The target was a DUF3077 domain-containing protein from Pseudomonas, with the sequence: MTDLETTIIEQARHELQNLRRALLMPVGDDRIATLASSFWMLSGLTMLASLENSGLSKKAAEELHTLDREAGQAIAAAGLLGAIRKA

The starting design was a minibinder of 94 residues: SLLSKYSEETIDKAVDILIKPNLDEKDIKELLKLLGIDNSPEVKRLLVLMLEAFNKAYNKFKPEAKPPFFKIDSRQVLEKLLKFINKIKEKFSQ

Predicted starting complex, target first:
């Protein structure tokens, strides 16, 4: 993987960690704000793997798709999946 | 904070453009202008792709579900994006 691809993936992993951490916060506005910002940021980074002209290697795209699935699983476990389009 | 160098009006305009249902080429150029992004052609191409990706990710949510999940100040997301853009600029710009 290139240095750029590594940078993108490391940031996505960081946002996933923040998302998981936020799910442990007390229910309230701070929890919702942290979840929303981390999820949007993570979803944006992983969406790069879905753009045809991104130039990402197959390995980088597969890793981003994996992180996207893990984010979906975390959101589902918290009962928040209904906010996401079902394809 | 990276947002402190922008007026509240500039931040509001940038967020409004980023969350539009359809982000066209004029919108992307306006975002780059508002945020003062002036980089090498290679870095700029990547930043354009990122803006497209973030817009698509935001619009992935059902319209009726967005307010409950995103009842927050979108400033946090914009700041995270700017921090990441600065990281890219440091690695790949002179």
């Amino acid at each position: 993987m290139t240095d750029l691809e590594t940078t993108i993936i490391e940031q996505a992993r960081h946002e996933l960690q923040n998302l998981r951490r936020a799910l442990l916060m007390p229910v309230g506005d701070d929890r919702i704000a942290t979840l929303a910002s981390s999820f949007w940021m993570l979803s944006g980074l992983t969406m790069l793997a879905s753009l045809e002209n991104s130039g990402l290697s197959k390995k980088a795209a597969e890793e981003l798709h994996t992180l996207d699935r893990e984010a979906g699983q975390a959101i589902a476990a918290a009962g928040l999946l209904g906010a996401i389009r079902k394809a | 904070s990276l947002l402190s160098k922008y007026s509240e009006e500039t931040i509001d305009k940038a967020v409004d453009i980023l969350i539009k249902p359809n982000l066209d080429e004029k919108d992307i150029k306006e975002l780059l202008k508002l945020l003062g992004i002036d980089n090498s052609p290679e870095v700029k191409r990547l930043l354009v792709l990122m803006l497209e990706a973030f817009n698509k990710a935001y619009n992935k949510f059902k319209p009726e579900a967005k307010p409950p999940f995103f009842k927050i100040d979108s400033r946090q997301v914009l700041e995270k994006l700017l921090k990441f853009i600065n990281k890219i600029k440091e690695k790949f710009s002179q």

The site centred on a largely hydrophobic helical stretch of the target, including W40, M41, G44, L45, M47 and L48, with L4, T7, I8, Q11 and E15 alongside. The binder met it mainly through its third and fourth helices. All structures and effects on binding described here were computed, and none was measured. Each variant was built from the current lead, initially the starting design, and compared with it; substitutions always refer to the binder.

## Variant 1: F54A + K60E

F54A + K60E was predicted to diminish binding. In helix 3, binder F54 had covered target W40, M41, G44 and L45, whereas alanine reached only W40. Glycine leaves room on a helix surface for a large side chain, so removing the ring probably left this patch poorly filled, although binder M50 took up some contacts. Position 60 stayed peripheral, but its charge reversal may also have mattered.

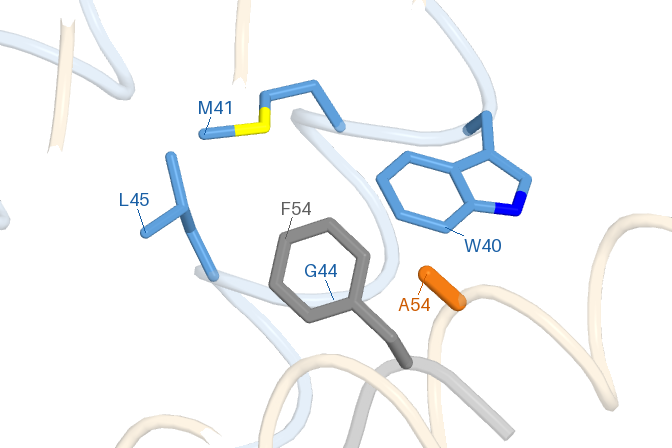
F54A is shown with target W40, M41, G44 and L45, with the old side chain gray, the new one orange and target residues blue. The close-ups each come from a single predicted structure, whose polar contacts are dashed; the text goes by what most predictions agree on, which may be fewer bonds.

## Variant 2: M50F + E52N + K91R

Predicted binding fell sharply with M50F + E52N + K91R. Binder F50 extended beyond target L48 to M41, G44 and L45, binder R91 added a salt bridge to target E10, and position 52 remained marginal. However, binder R45 and F54 lost their hydrogen bonds to target N53 and W40, respectively. The new ring may have competed for the patch that F54 already occupied.

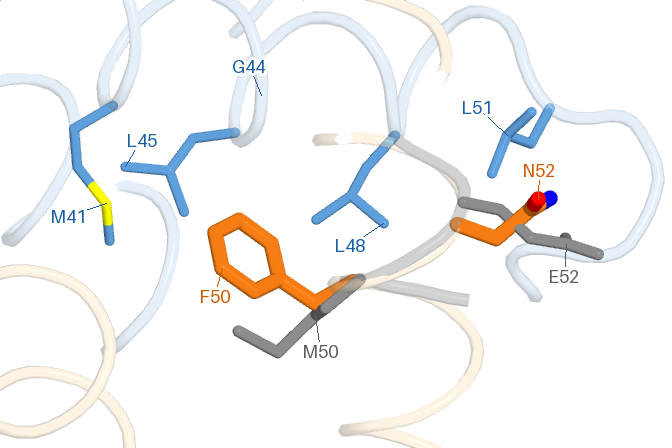
M50F and E52N appear beside target M41, G44, L45, L48 and L51.

## Variant 3: M50S + K80M

M50S + K80M was predicted to diminish binding greatly. No reliable complex emerged, leaving only the old contacts as a guide. Binder M50 had rested on target L48, while binder K80, in helix 4, had formed a salt bridge with target E15 and a hydrogen bond with S38. Serine offers little hydrophobic surface, and methionine cannot replace lysine's charge, so either could have been responsible.

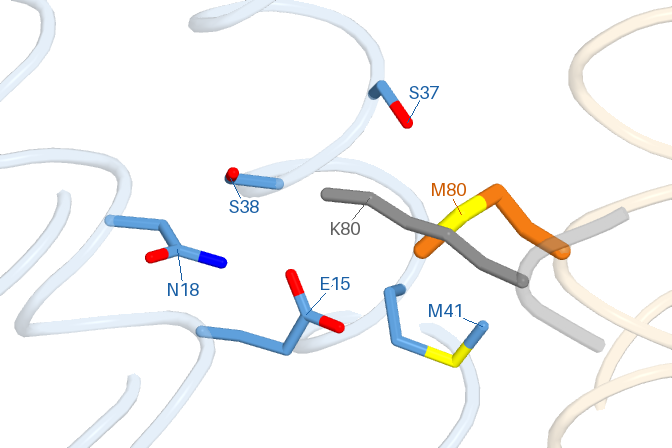
K80M is drawn with target E15, N18, S37, S38 and M41.

## Variant 4: F54N + K62Q + F70W

For F54N + K62Q + F70W, modelled binding was much diminished. Binder N54 hydrogen-bonded to target W40 but abandoned M41, G44 and L45, a patch probably ill suited to a small amide. Binder position 70 switched from target A36 to W40, while loop position 62 stayed against target R85. The whole binder shifted, and its L46 and M50 left their partners.

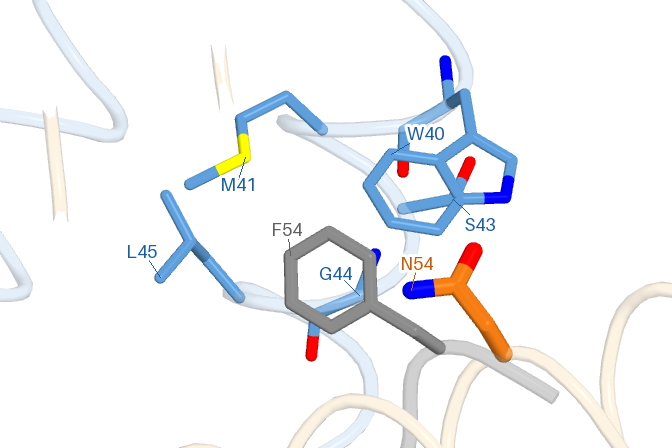
F54N is shown among target W40, M41, S43, G44 and L45.

## Variant 5: I72N + F92L

I72N + F92L left predicted binding essentially unchanged and was not retained. In helix 4, position 72 lost contact with target A36, and position 92, formerly against target D3 and L4, now only grazed L4. Neither original side chain therefore seemed essential.

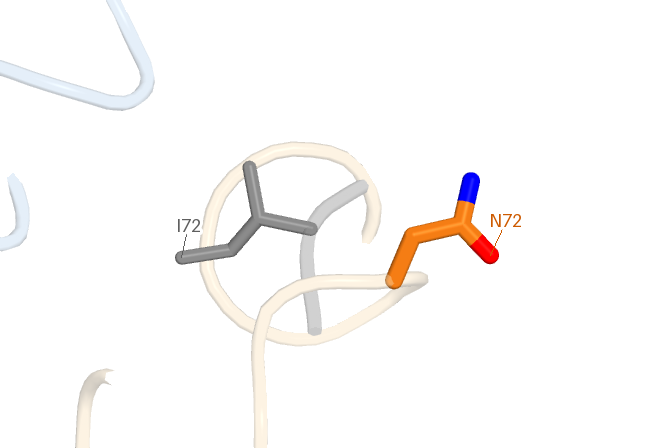
I72N is shown with the old binder overlaid on the new pose and no target residue near enough to draw.

## Variant 6: K56Y + K62Q + F70V

The combination K56Y + K62Q + F70V was expected to diminish binding. Binder Y56 kept target M47 but lost L51, binder Q62 hydrogen-bonded to target K86, and position 70 moved from target A36 to D29. The binder also changed position, and its F69 left target A36 and F39. These losses may have outweighed the new hydrogen bond.

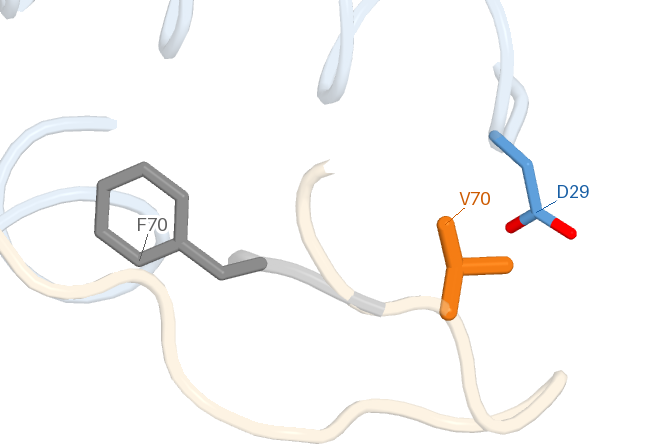
F70V appears near target D29, with the old binder superimposed on the new pose.

## Variant 7: N59D + F92W

A large drop in computed binding followed N59D + F92W. Binder D59 only brushed target R85, binder W92 retained target L4 but not D3, and binder F84 lost target T7. Such modest changes did not explain the size of the effect.

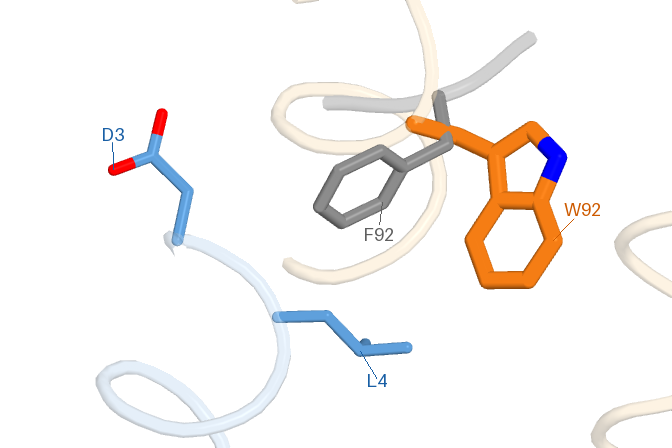
F92W is drawn beside target D3 and L4.

## Variant 8: L81R + F84Y + F92A

L81R + F84Y + F92A, all in helix 4, was predicted to diminish binding severely, and the binder could not be placed with confidence. Its F84 had lain among target T7, I8, Q11, M41 and L45, and its L81 at the edge of target M41. Adding a hydroxyl and a charge near this mostly nonpolar surface may have been costly, while alanine removed the ring that had met target D3 and L4.

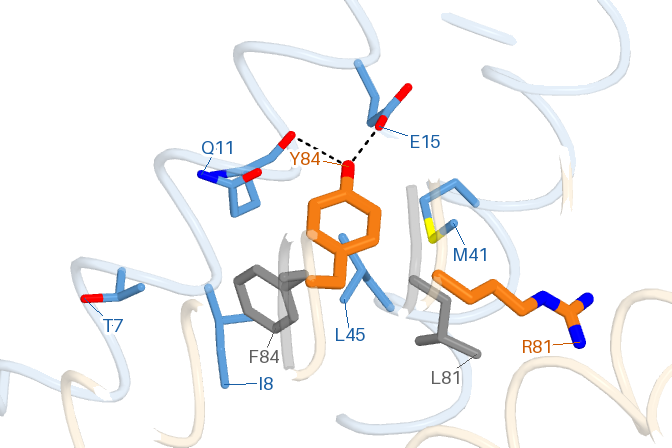
F84Y and L81R are shown with target T7, I8, Q11, E15, M41 and L45.

## Variant 9: K56Y + F70L + L81R

With K56Y + F70L + L81R, predicted binding diminished markedly and no dependable arrangement was found. In the current lead, K56 had contacted target M47 and L51, and F70 had contacted target A36. Both variants containing L81R lacked a reliable complex, which cast suspicion on the arginine, though it was never tested alone.

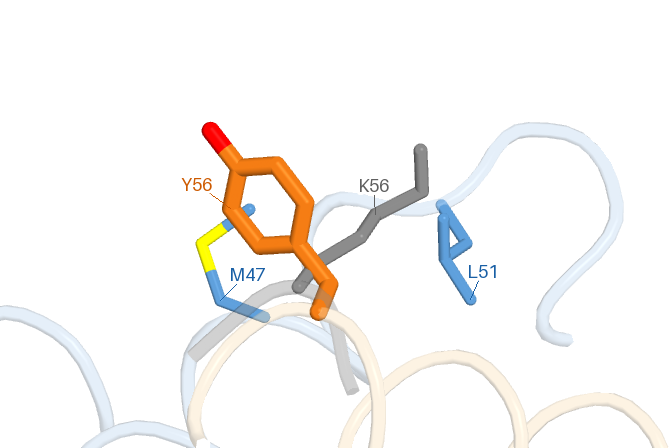
K56Y appears alongside target M47 and L51.

## Variant 10: P67E + D73A + V77F

P67E + D73A + V77F was predicted to boost binding and became the current lead. Binder A73 settled against target A33 and W40, where aspartate had made no lasting contact. One helical turn along, F77 lay against target W40 and M41, whereas valine had met S37 and W40. Loop position 67 stayed off the interface. Removing a charge and adding a ring plausibly suited the hydrophobic surroundings of target W40, although their contributions could not be separated.

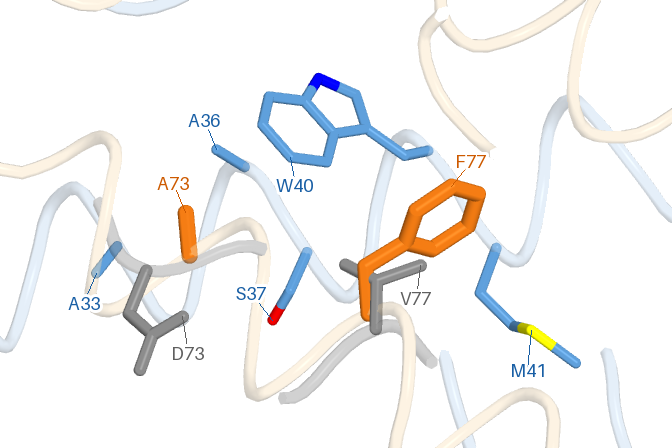
V77F and D73A are drawn with target A33, A36, S37, W40 and M41.

## Variant 11: L49F + F54W + F92W

L49F + F54W + F92W greatly diminished modelled binding. Binder W54 contacted target W40 instead of M41, G44 and L45, suggesting that the indole did not fit where phenylalanine had. Binder F49 kept target L51 but lost N53, and binder W92 reached target L4. Nearby, binder A53 separated from target L48.

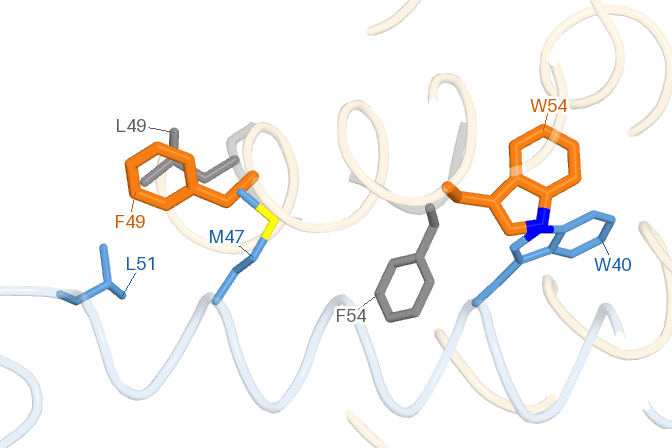
F54W and L49F are shown with target W40, M47 and L51, the old binder overlaid on the new pose.

## Variant 12: E64R + I72K

E64R + I72K brought a predicted boost in binding, and both substitutions were carried forward. Binder K72 preserved the contact with target A33 and added a salt bridge to D30; lysine suits such a spot because it carries its charge at the end of a hydrocarbon chain. In the loop, E64R gave up a salt bridge to target K86. Binder L18 and I19 also gained contact with target W40, so the new ion pair was only one plausible cause.

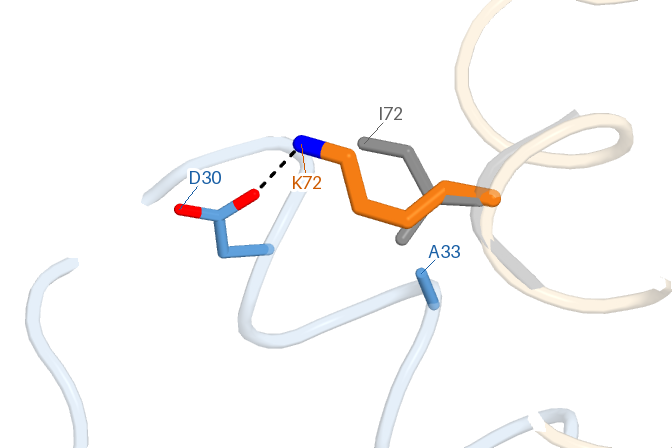
I72K appears with target D30 and A33.

## Variant 13: A53M + F54Q

A53M + F54Q was computed to diminish binding substantially. Binder M53 kept target M47 but exchanged L48 for L51, and binder Q54 retained only target G44, losing M41, L45 and the backbone hydrogen bond to W40. As with asparagine, a polar amide appeared a poor substitute for the ring.

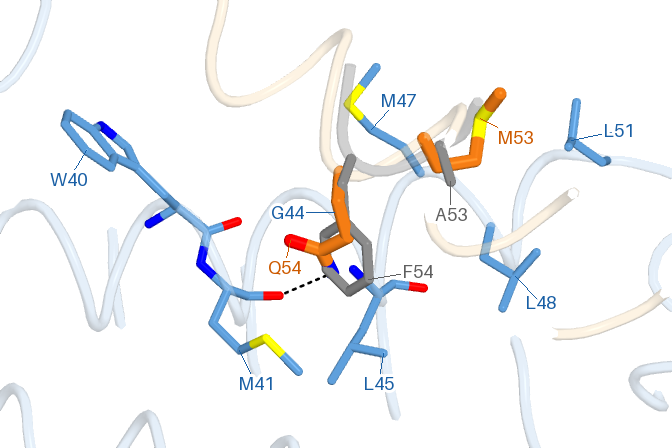
F54Q and A53M are drawn among target W40, M41, G44, L45, M47, L48 and L51.

## Variant 14: L49I + F54W + K80Y

After L49I + F54W + K80Y, predicted binding was far weaker, with no trustworthy placement of the binder. Its L49 had been marginal in the current lead. The likelier causes were the bulk of tryptophan at position 54 and the loss of the charge through which binder K80 had paired with target E15.

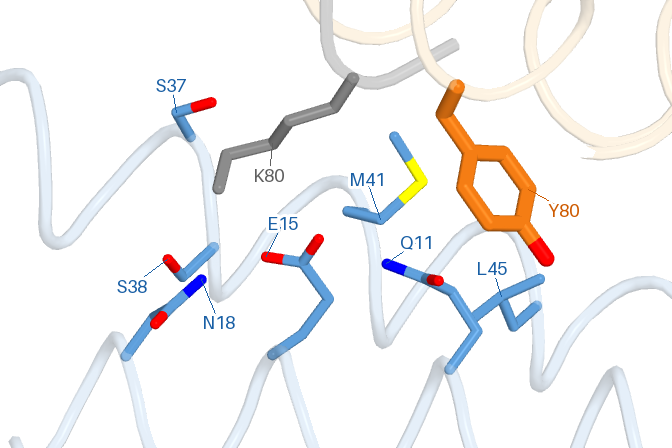
K80Y is shown with nearby target residues, including E15, S37, S38 and M41.

## Variant 15: Q76A + L82I + F84L

Q76A + L82I + F84L made no appreciable difference to predicted binding, so the current lead stood. Position 76 lost its hydrogen bond to target S37, and position 82 remained out of contact. Binder L84 kept only target Q11 from the broad patch that phenylalanine had covered. New contacts from helix 3 to target M47 and L51 may have compensated, although binder K56 lost those same partners.

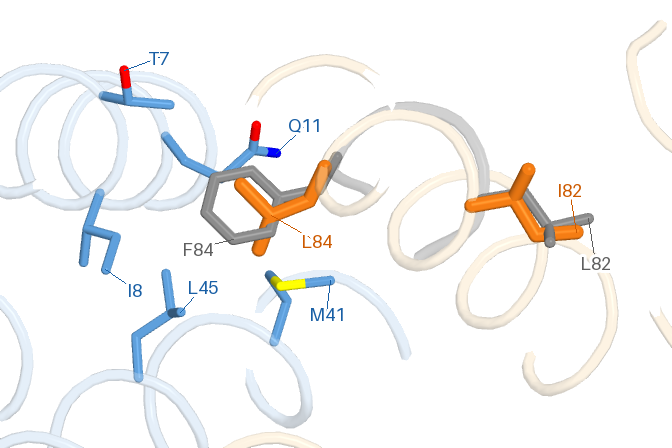
F84L and L82I appear with target T7, I8, Q11, M41 and L45.

## Variant 16: A53F + Y58L + K72F

A53F + Y58L + K72F was predicted to diminish binding steeply. Binder F53 added target L51 to its contacts and binder L58 still met target W40, but K72F removed the salt bridge to target D30. Binder L18 and I19 also withdrew from target W40. The lost charge, or crowding by a ring in place of alanine, could have accounted for the decline.

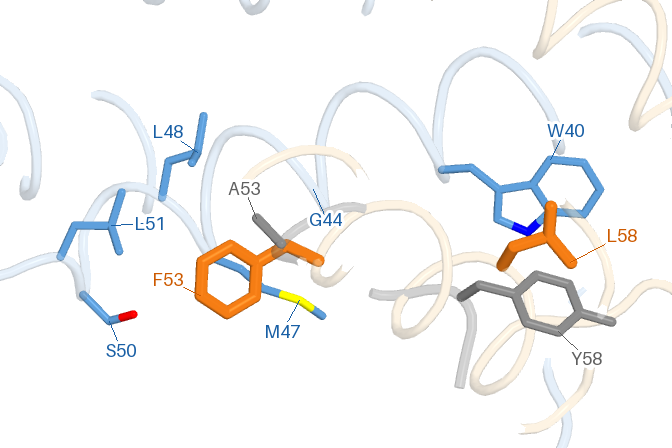
A53F and Y58L are drawn beside target W40, G44, M47, L48, S50 and L51.

## Variant 17: D38K + F84L + K91I

D38K + F84L + K91I was expected to boost binding and was retained. Binder I91 lay against target D3 and T7, where lysine had only skimmed T7, and binder I88 gained target L4. Binder L84 contacted just target I8, and loop position 38 had no stable partner. Since F84L had also appeared in a neutral variant, a closer fit at the end of helix 4 through I91 was a reasonable, though unisolated, explanation.

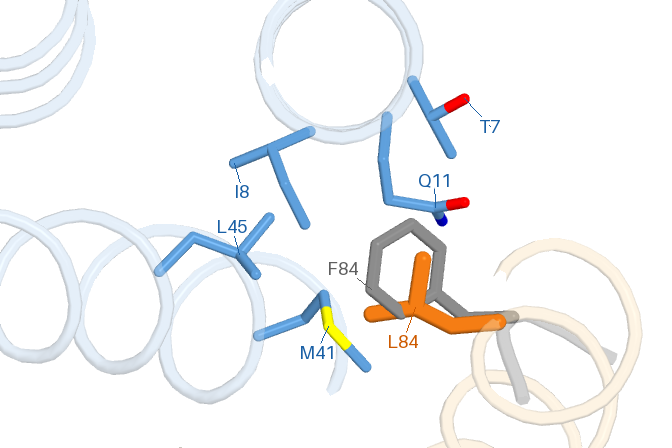
F84L is shown with target T7, I8, Q11, M41 and L45.

## The final design and the target's preferences

Variant 17 was the best design, combining D38K + E64R + P67E + I72K + D73A + V77F + F84L + K91I: SLLSKYSEETIDKAVDILIKPNLDEKDIKELLKLLGIKNSPEVKRLLVLMLEAFNKAYNKFKPRAKEPFFKKASRQFLEKLLKLINKIKEIFSQ

It was predicted to bind far better than the starting design, and its interface was modelled with confidence. In this complex, binder R64 also formed hydrogen bonds to the backbone of target G82, I84 and R85.

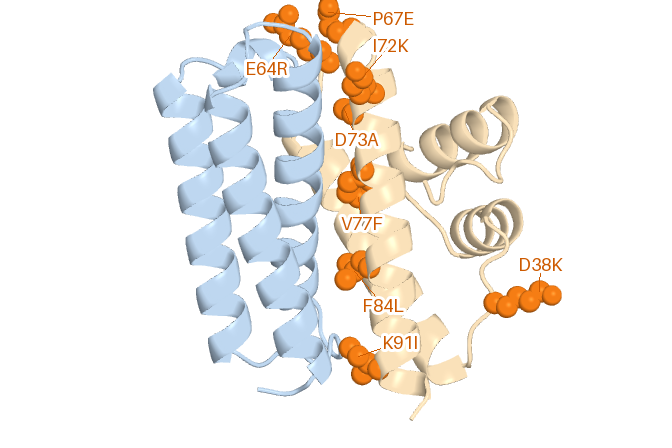
The final complex is shown with the target pale blue, the binder pale orange and side chains that differ from the start as orange spheres.

The predictions favored a hydrophobic centre with closely matched side chains. Binder F54 covered target M41, G44 and L45, while binder M50, A53 and A57 lined the surface around target M47 and L48. Binder L18, I19, Y58, F61, F70 and F77 surrounded target W40, with a small, uncharged A73 nearby. At the margins, the favored design placed lysines at 72 and 80 opposite target D30 and E15, and aliphatic residues at 84, 88 and 91 against the target's N-terminal helix. Phenylalanine and leucine both appeared acceptable at binder positions 84 and 92.

Because substitutions always came in groups, the cautions remained inferences. Predicted binding diminished in every variant that replaced binder F54, whether with a smaller, polar or larger residue, and in every variant that replaced M50 or K80. The predictions likewise disfavored variants carrying a bulky residue at 53, tyrosine at 56, arginine at 81 or tryptophan at 92.